# Side-chain changes in a minibinder for FliJ

The target is the flagellar protein FliJ from Nocardioides. The site considered here is a helical surface on which charged side chains lie around a small nonpolar patch.

Target sequence: MTRRPHPADRGLGAVARVREVRERDSRLGLVAALHDLRAREARVGELEAALREHGSFVSGDMSTFVALRESLTALREELVADRARLDVARSMAVEADGRWQSDRSRLGAVEGLLERRADERRVERRRADDKDMDEVASQGWLRRSTAEGGAA

Starting binder, 65 residues: SDDEDEARDDAKVAEILQRMGALIKAGMAFKQLLQITKRLYRSGVLTKPAAKKLTKKAKKAVAAQ

In silico complex, binder last:
Amino acid sequence: MTRRPHPADRGLGAVARVREVRERDSRLGLVAALHDLRAREARVGELEAALREHGSFVSGDMSTFVALRESLTALREELVADRARLDVARSMAVEADGRWQSDRSRLGAVEGLLERRADERRVERRRADDKDMDEVASQGWLRRSTAEGGAA
Amino acid sequence: SDDEDEARDDAKVAEILQRMGALIKAGMAFKQLLQITKRLYRSGVLTKPAAKKLTKKAKKAVAAQ
Repeated sequence: MTRRPHPADRGLGAVARVREVRERDSRLGLVAALHDLRAREARVGELEAALREHGSFVSGDMSTFVALRESLTALREELVADRARLDVARSMAVEADGRWQSDRSRLGAVEGLLERRADERRVERRRADDKDMDEVASQGWLRRSTAEGGAA
Repeated sequence: SDDEDEARDDAKVAEILQRMGALIKAGMAFKQLLQITKRLYRSGVLTKPAAKKLTKKAKKAVAAQ
């Protein structure tokens, strides 16, 4: 699409360019938030799998039991922390999506207005062209009259 | 202890605020950051004091943008 706005639309064109930048920025923010969300989901899944695999193991040796208990305690604490990070990522993705949808809507509104104004100009040009064609058709008669009176 | 709880809260607030930084740069309004904070408080991720600290810091961060 060409980027040269009609002179009558210079102000609206400037608004559209600002909203294009905003929509692009919020779209990239949403992409980043969704990427982070997927990373947090994967991390929580890894920790849950690790706990399922090792969480029920019991040794008969006291020193091994103490070391295993400390390791499982640390793993559970990390899972709680990563579940909290997942909740953060979810909340951020919700708000990033809301921001992007708002920016998309605002951009669409100004794009629609610009399109309507361009269409109005096209309609006005067609009317002017039709009037010019009507004058050319009648000018054959008028030119002949003028040439007899003026040119000669 | 109270000191350990406060340190844990402060670390959590700092981490969340850092992650909010990308959203602020992308143009997120303070009202949306407040919604994130409220949601995290309601879900139990943040204590009430931590949510208040995060609210103040997020407001300052948006104003500095």

On the target, V88 and M92 form the patch, with D36, R85, E95 and R99 nearby. The binder faces them with its first two helices and the adjoining loops. Each mutant is compared with the template, meaning the best design so far. All structures and binding outcomes here are computed predictions, and none comes from an assay.

## R19->D

For the R19->D mutant, we expect weaker binding than for the template. R19, in the binder's first helix, forms a salt bridge with target D36 and lies against V88 and M92. Aspartate is much shorter and carries the same charge as D36, so it probably gives up both roles. The model cannot place this mutant reliably, and arginine stays.

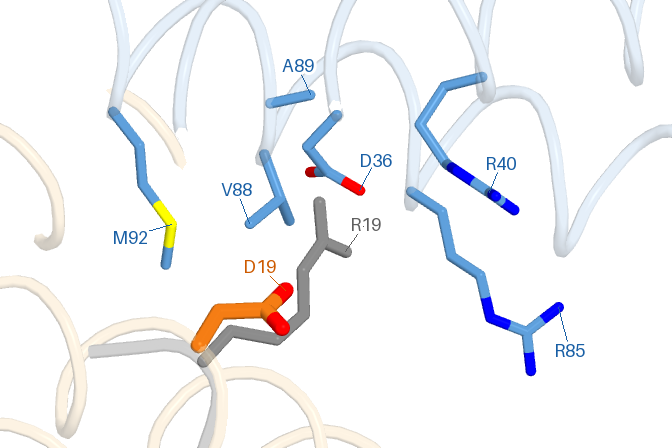
R19->D is overlaid on the template's pose near target D36, V88 and M92, with the old side chain gray, the new one orange and target residues blue. These views use one predicted model apiece and draw its polar contacts as dashes; the text goes by what most predictions agree on, which may be fewer bonds.

## G27->N + R39->E

Our model estimates that G27->N + R39->E diminishes binding. In the template, the backbone of loop residue G27 hydrogen-bonds to target R99, while R39 in the second helix pairs with target E95. The mutant has no dependable pose. Glutamate may repel E95 and asparagine may disturb the loop, but their effects cannot be separated.

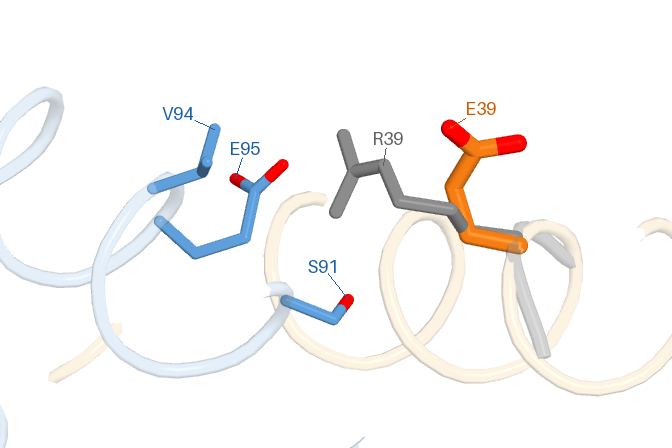
R39->E is overlaid on the template's pose beside target S91, V94 and E95.

## I36->S

With I36->S, binding to the target drops, according to the model. I36, in the binder's second helix, rests against target S91, M92 and E95. Small, polar serine would cover little of this surface, which may explain why no clear binding mode emerges.

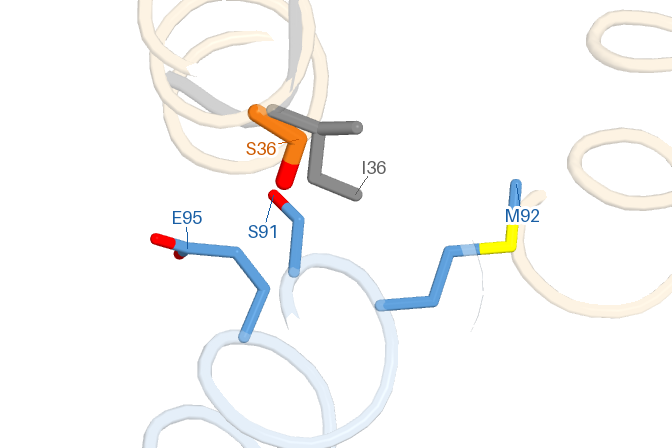
I36->S is shown in the template's pose with target S91, M92 and E95.

## Q32->F

The Q32->F change reduces predicted affinity for the target. Binder Q32, in the second helix, touches target E95 and R99 and hydrogen-bonds to the E95 backbone. A phenyl ring cannot make that bond and may be too bulky here, although the mutant's placement is too uncertain to tell.

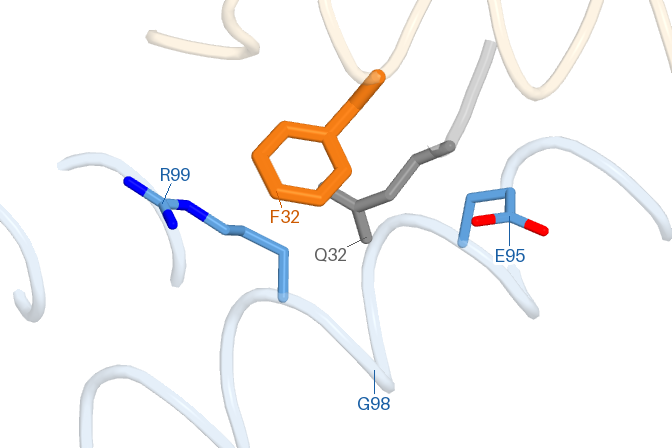
Q32->F appears beside target E95, G98 and R99.

## I16->W + R19->I

The I16->W + R19->I mutant is predicted to bind less tightly than the template. Both original residues reach target V88 from the first helix, and R19 also meets M92 and D36. Isoleucine forfeits the salt bridge and tryptophan may crowd V88. With two changes and no trustworthy pose, neither can be singled out.

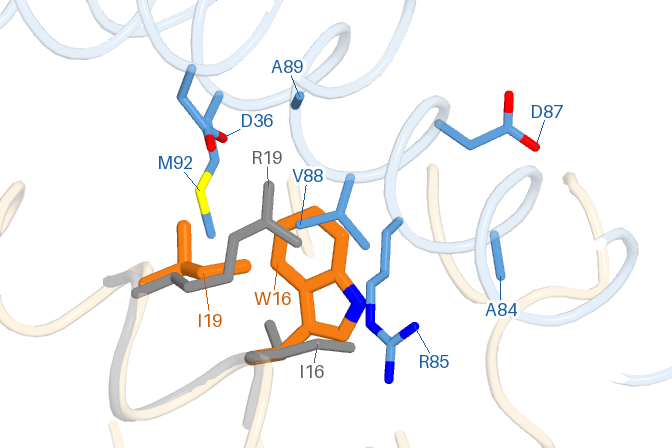
I16->W + R19->I is overlaid on the template's pose near target D36, V88 and M92.

## A29->Q

For the A29->Q mutant, we expect stronger binding than for the template. This binder loop position only grazes target R99, whether it holds alanine or glutamine, so the contacts do not explain the gain. The mutant becomes the template.

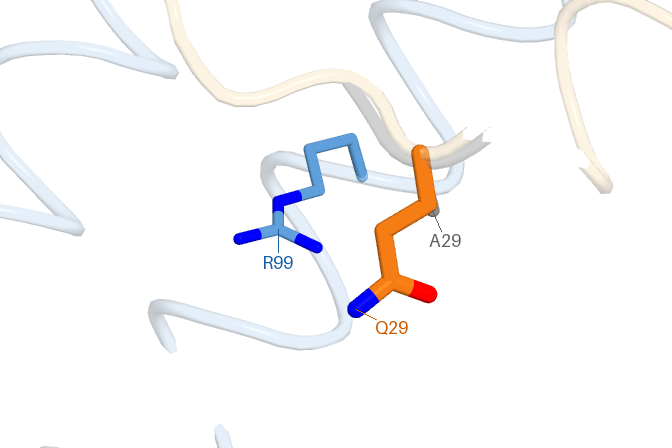
A29->Q is shown with target R99.

## R19->A

Our model estimates that R19->A greatly diminishes binding. In this template, R19 hydrogen-bonds to the backbone of target R85 as well as pairing with D36 and covering V88 and M92. Alanine's methyl group presumably replaces little of this, and the complex is no longer well defined.

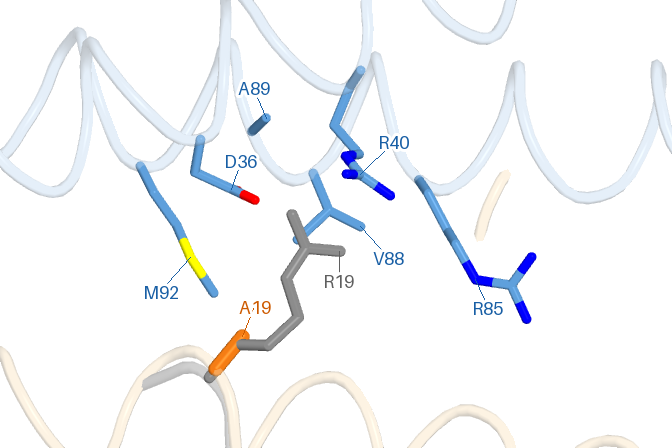
R19->A is set in the template's pose among target D36, R85, V88 and M92.

## I36->V

With I36->V, modelled binding drops sharply. Valine keeps the branched, nonpolar character of binder I36 but is one carbon smaller, and the mutant finds no settled position. Together with the serine result, this suggests that contact with target S91, M92 and E95 depends on reach as well as hydrophobicity.

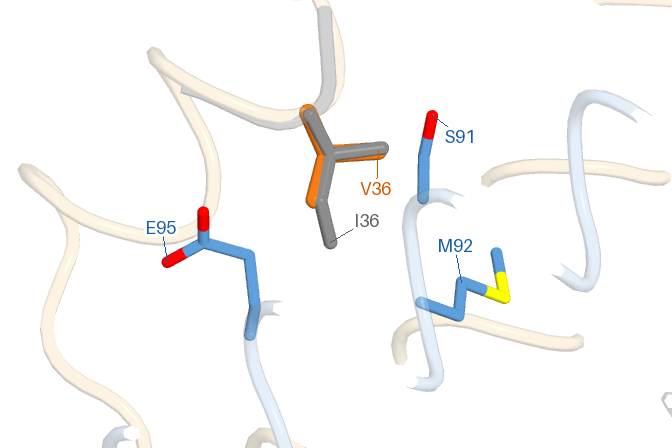
I36->V appears with target S91, M92 and E95.

## L40->E

The L40->E change strongly reduces predicted affinity. L40, in the binder's second helix, makes a nonpolar contact with target V88. No reliable pose is obtained with glutamate, which would probably have to shed water beside V88 while approaching the like charge of target D87.

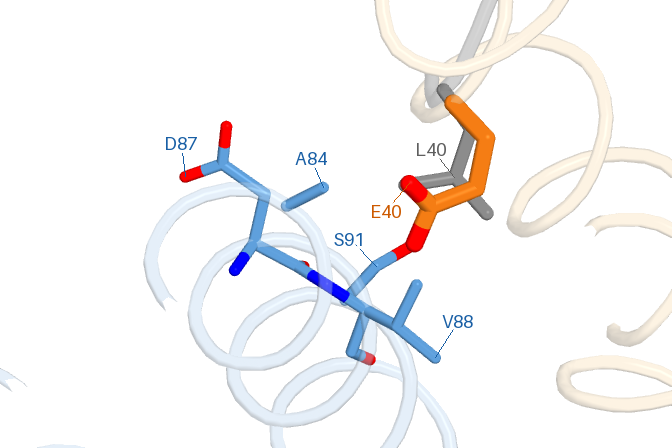
L40->E is overlaid on the template's pose near target A84, D87, V88 and S91.

## R19->F

The R19->F mutant is predicted to bind far less tightly than the template, and its placement is uncertain. Phenylalanine could in principle cover target V88 and M92, but it cannot reproduce arginine's bonds to D36 and the R85 backbone. Nonpolar bulk alone seems insufficient here.

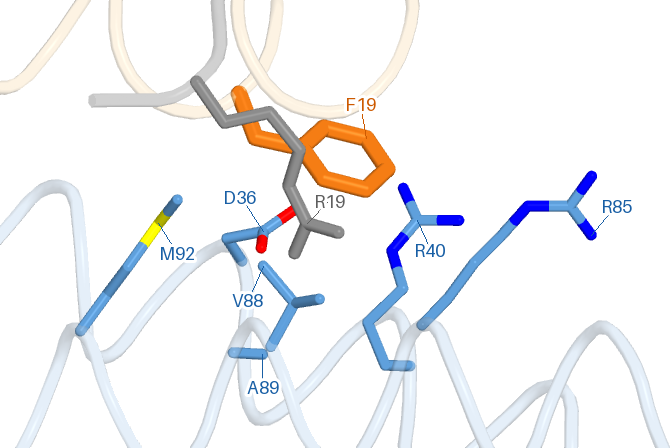
R19->F is shown among target D36, R85, V88 and M92.

## E15->Q

For the E15->Q mutant, we expect much weaker binding than for the template. E15, in the binder's first helix, forms a salt bridge with target R85. Glutamine has nearly the same shape without the charge, so the lost ion pair is the likely cause, though there is no dependable pose to confirm it.

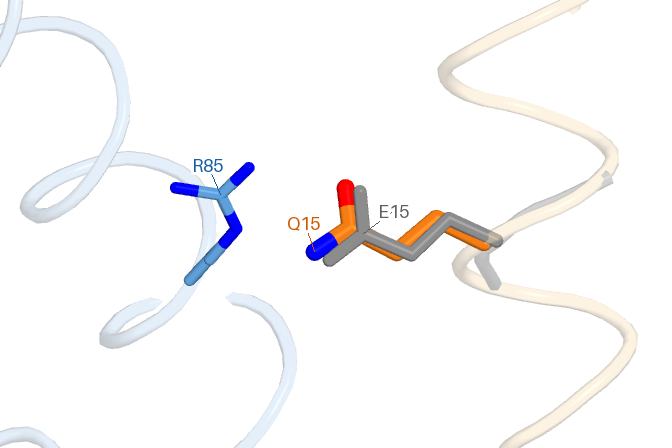
E15->Q is set in the template's pose beside target R85.

## A26->T

Our model estimates that A26->T greatly boosts binding. At the end of the binder's first helix, alanine only brushes target D25, S26 and G29. Threonine sits against D25 and G29 and hydrogen-bonds to target R99 through both backbone and side chain. Its added methyl and hydroxyl groups appear to suit a spot that offers a little room and a polar partner.

Other contacts shift as well. Binder L23 now meets target G29, binder M28 meets R99, and binder Q35 meets E95, while the backbone bond from binder G27 to R99 is lost. This mutant, which retains A29->Q, becomes the template.

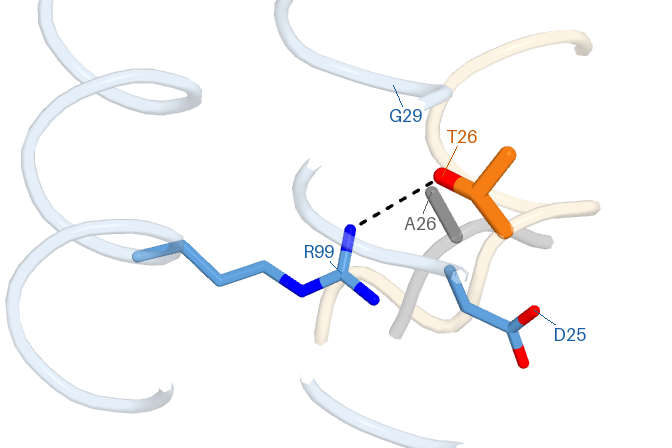
A26->T appears with target D25, G29 and R99.

## L34->K + L40->I

With L34->K + L40->I, binding rises, according to the model. Both positions lie in the binder's second helix. Residue 34 has no persistent target contact before or after, and isoleucine at 40 keeps leucine's contact with target V88. Binder M28 loses touch with target A96, as does binder V45 with target D87. These contacts do not account for the gain, and neither change can be credited alone. Both pass into the template.

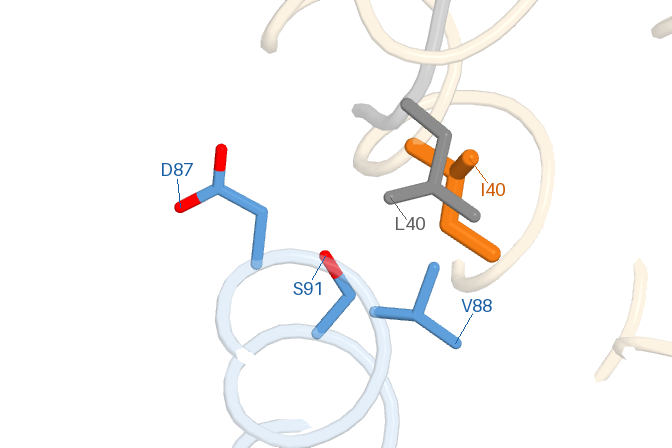
L40->I is shown beside target D87, V88 and S91.

## E15->D + L23->K

The E15->D + L23->K pair greatly reduces predicted affinity and leaves the binding mode unresolved. In the template's first helix, E15 pairs with target R85, and L23 lies against target G29 and M92. Aspartate keeps the charge but may fall short of R85, while lysine brings a charge to a nonpolar contact. Either or both could be responsible.

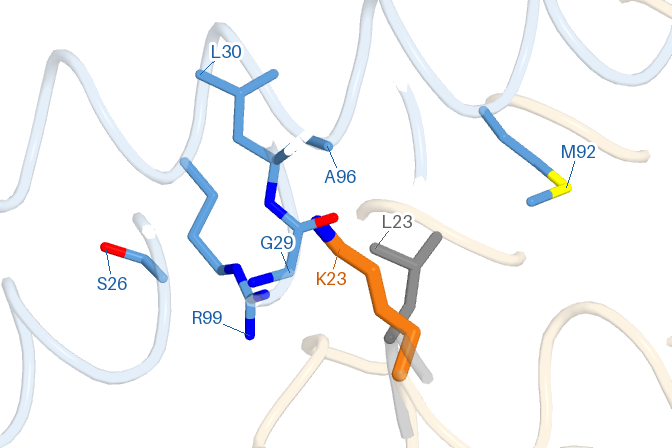
L23->K is overlaid on the template's pose near target G29, M92 and A96.

## R19->F

Made on the present template, the R19->F mutant is again predicted to bind far less tightly, with no clear pose. Binder R19 now lies near the like charge of target R40, but it retains its bonds to D36 and the R85 backbone and rests on R85, V88 and M92. Those contacts apparently outweigh any repulsion that phenylalanine would relieve.

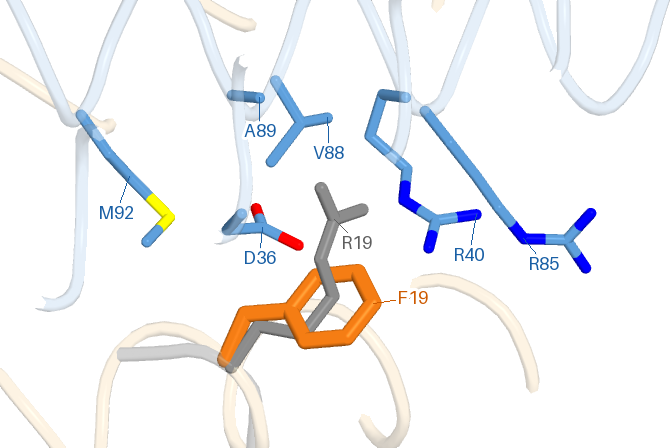
R19->F is set in the template's pose among target D36, R40, R85, V88 and M92.

## G27->Q

For the G27->Q mutant, we expect much weaker binding than for the template. Binder G27 now only skims target R99, and the mutant cannot be placed with confidence, so direct contacts offer little explanation. Glycine readily adopts backbone angles that strain other residues, and the turn after the first helix may need that freedom. The earlier mutant containing G27->N is consistent with this reading.

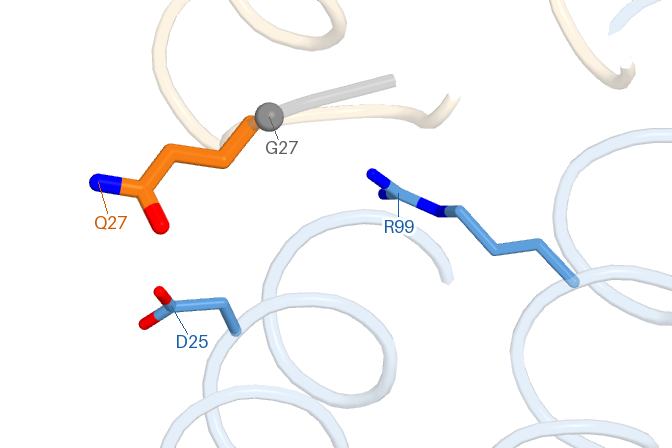
G27->Q is overlaid on the template's pose near target D25 and R99.

## The resulting design

The best design of the series carries A26->T + A29->Q + L34->K + L40->I. Its predicted binding is far stronger than that of the starting binder, and its interface is modelled with confidence.

Final sequence: SDDEDEARDDAKVAEILQRMGALIKTGMQFKQLKQITKRIYRSGVLTKPAAKKLTKKAKKAVAAQ

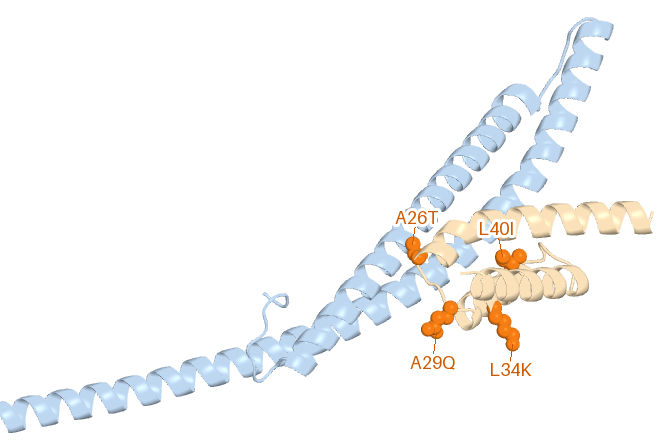
The final complex shows the target in pale blue and the binder in pale orange, with side chains that differ from the start as orange spheres.

## What this target wants from a binder

The predictions favor nonpolar side chains over target V88 and M92, supplied by binder I16, L23, I36 and isoleucine or leucine at 40. Around them, they favor complementary charges: binder E15 for target R85, binder R39 for target E95, and binder R19 for target D36. Arginine at 19 also covers the nonpolar patch and outranks every replacement tried. At binder position 26, threonine is preferred to alanine, fitting against target D25, L28 and G29 while bonding to R99. Glycine at 27 and glutamine at 29 and 32 are also favored.

The changes to avoid, by the same predictions, are removing the charge at binder position 15 or 19, shrinking 36, placing an acid at 40, enlarging 27 and putting phenylalanine at 32. The evidence for positions 16, 23, 34 and 39 is less direct, because each is changed only as part of a pair.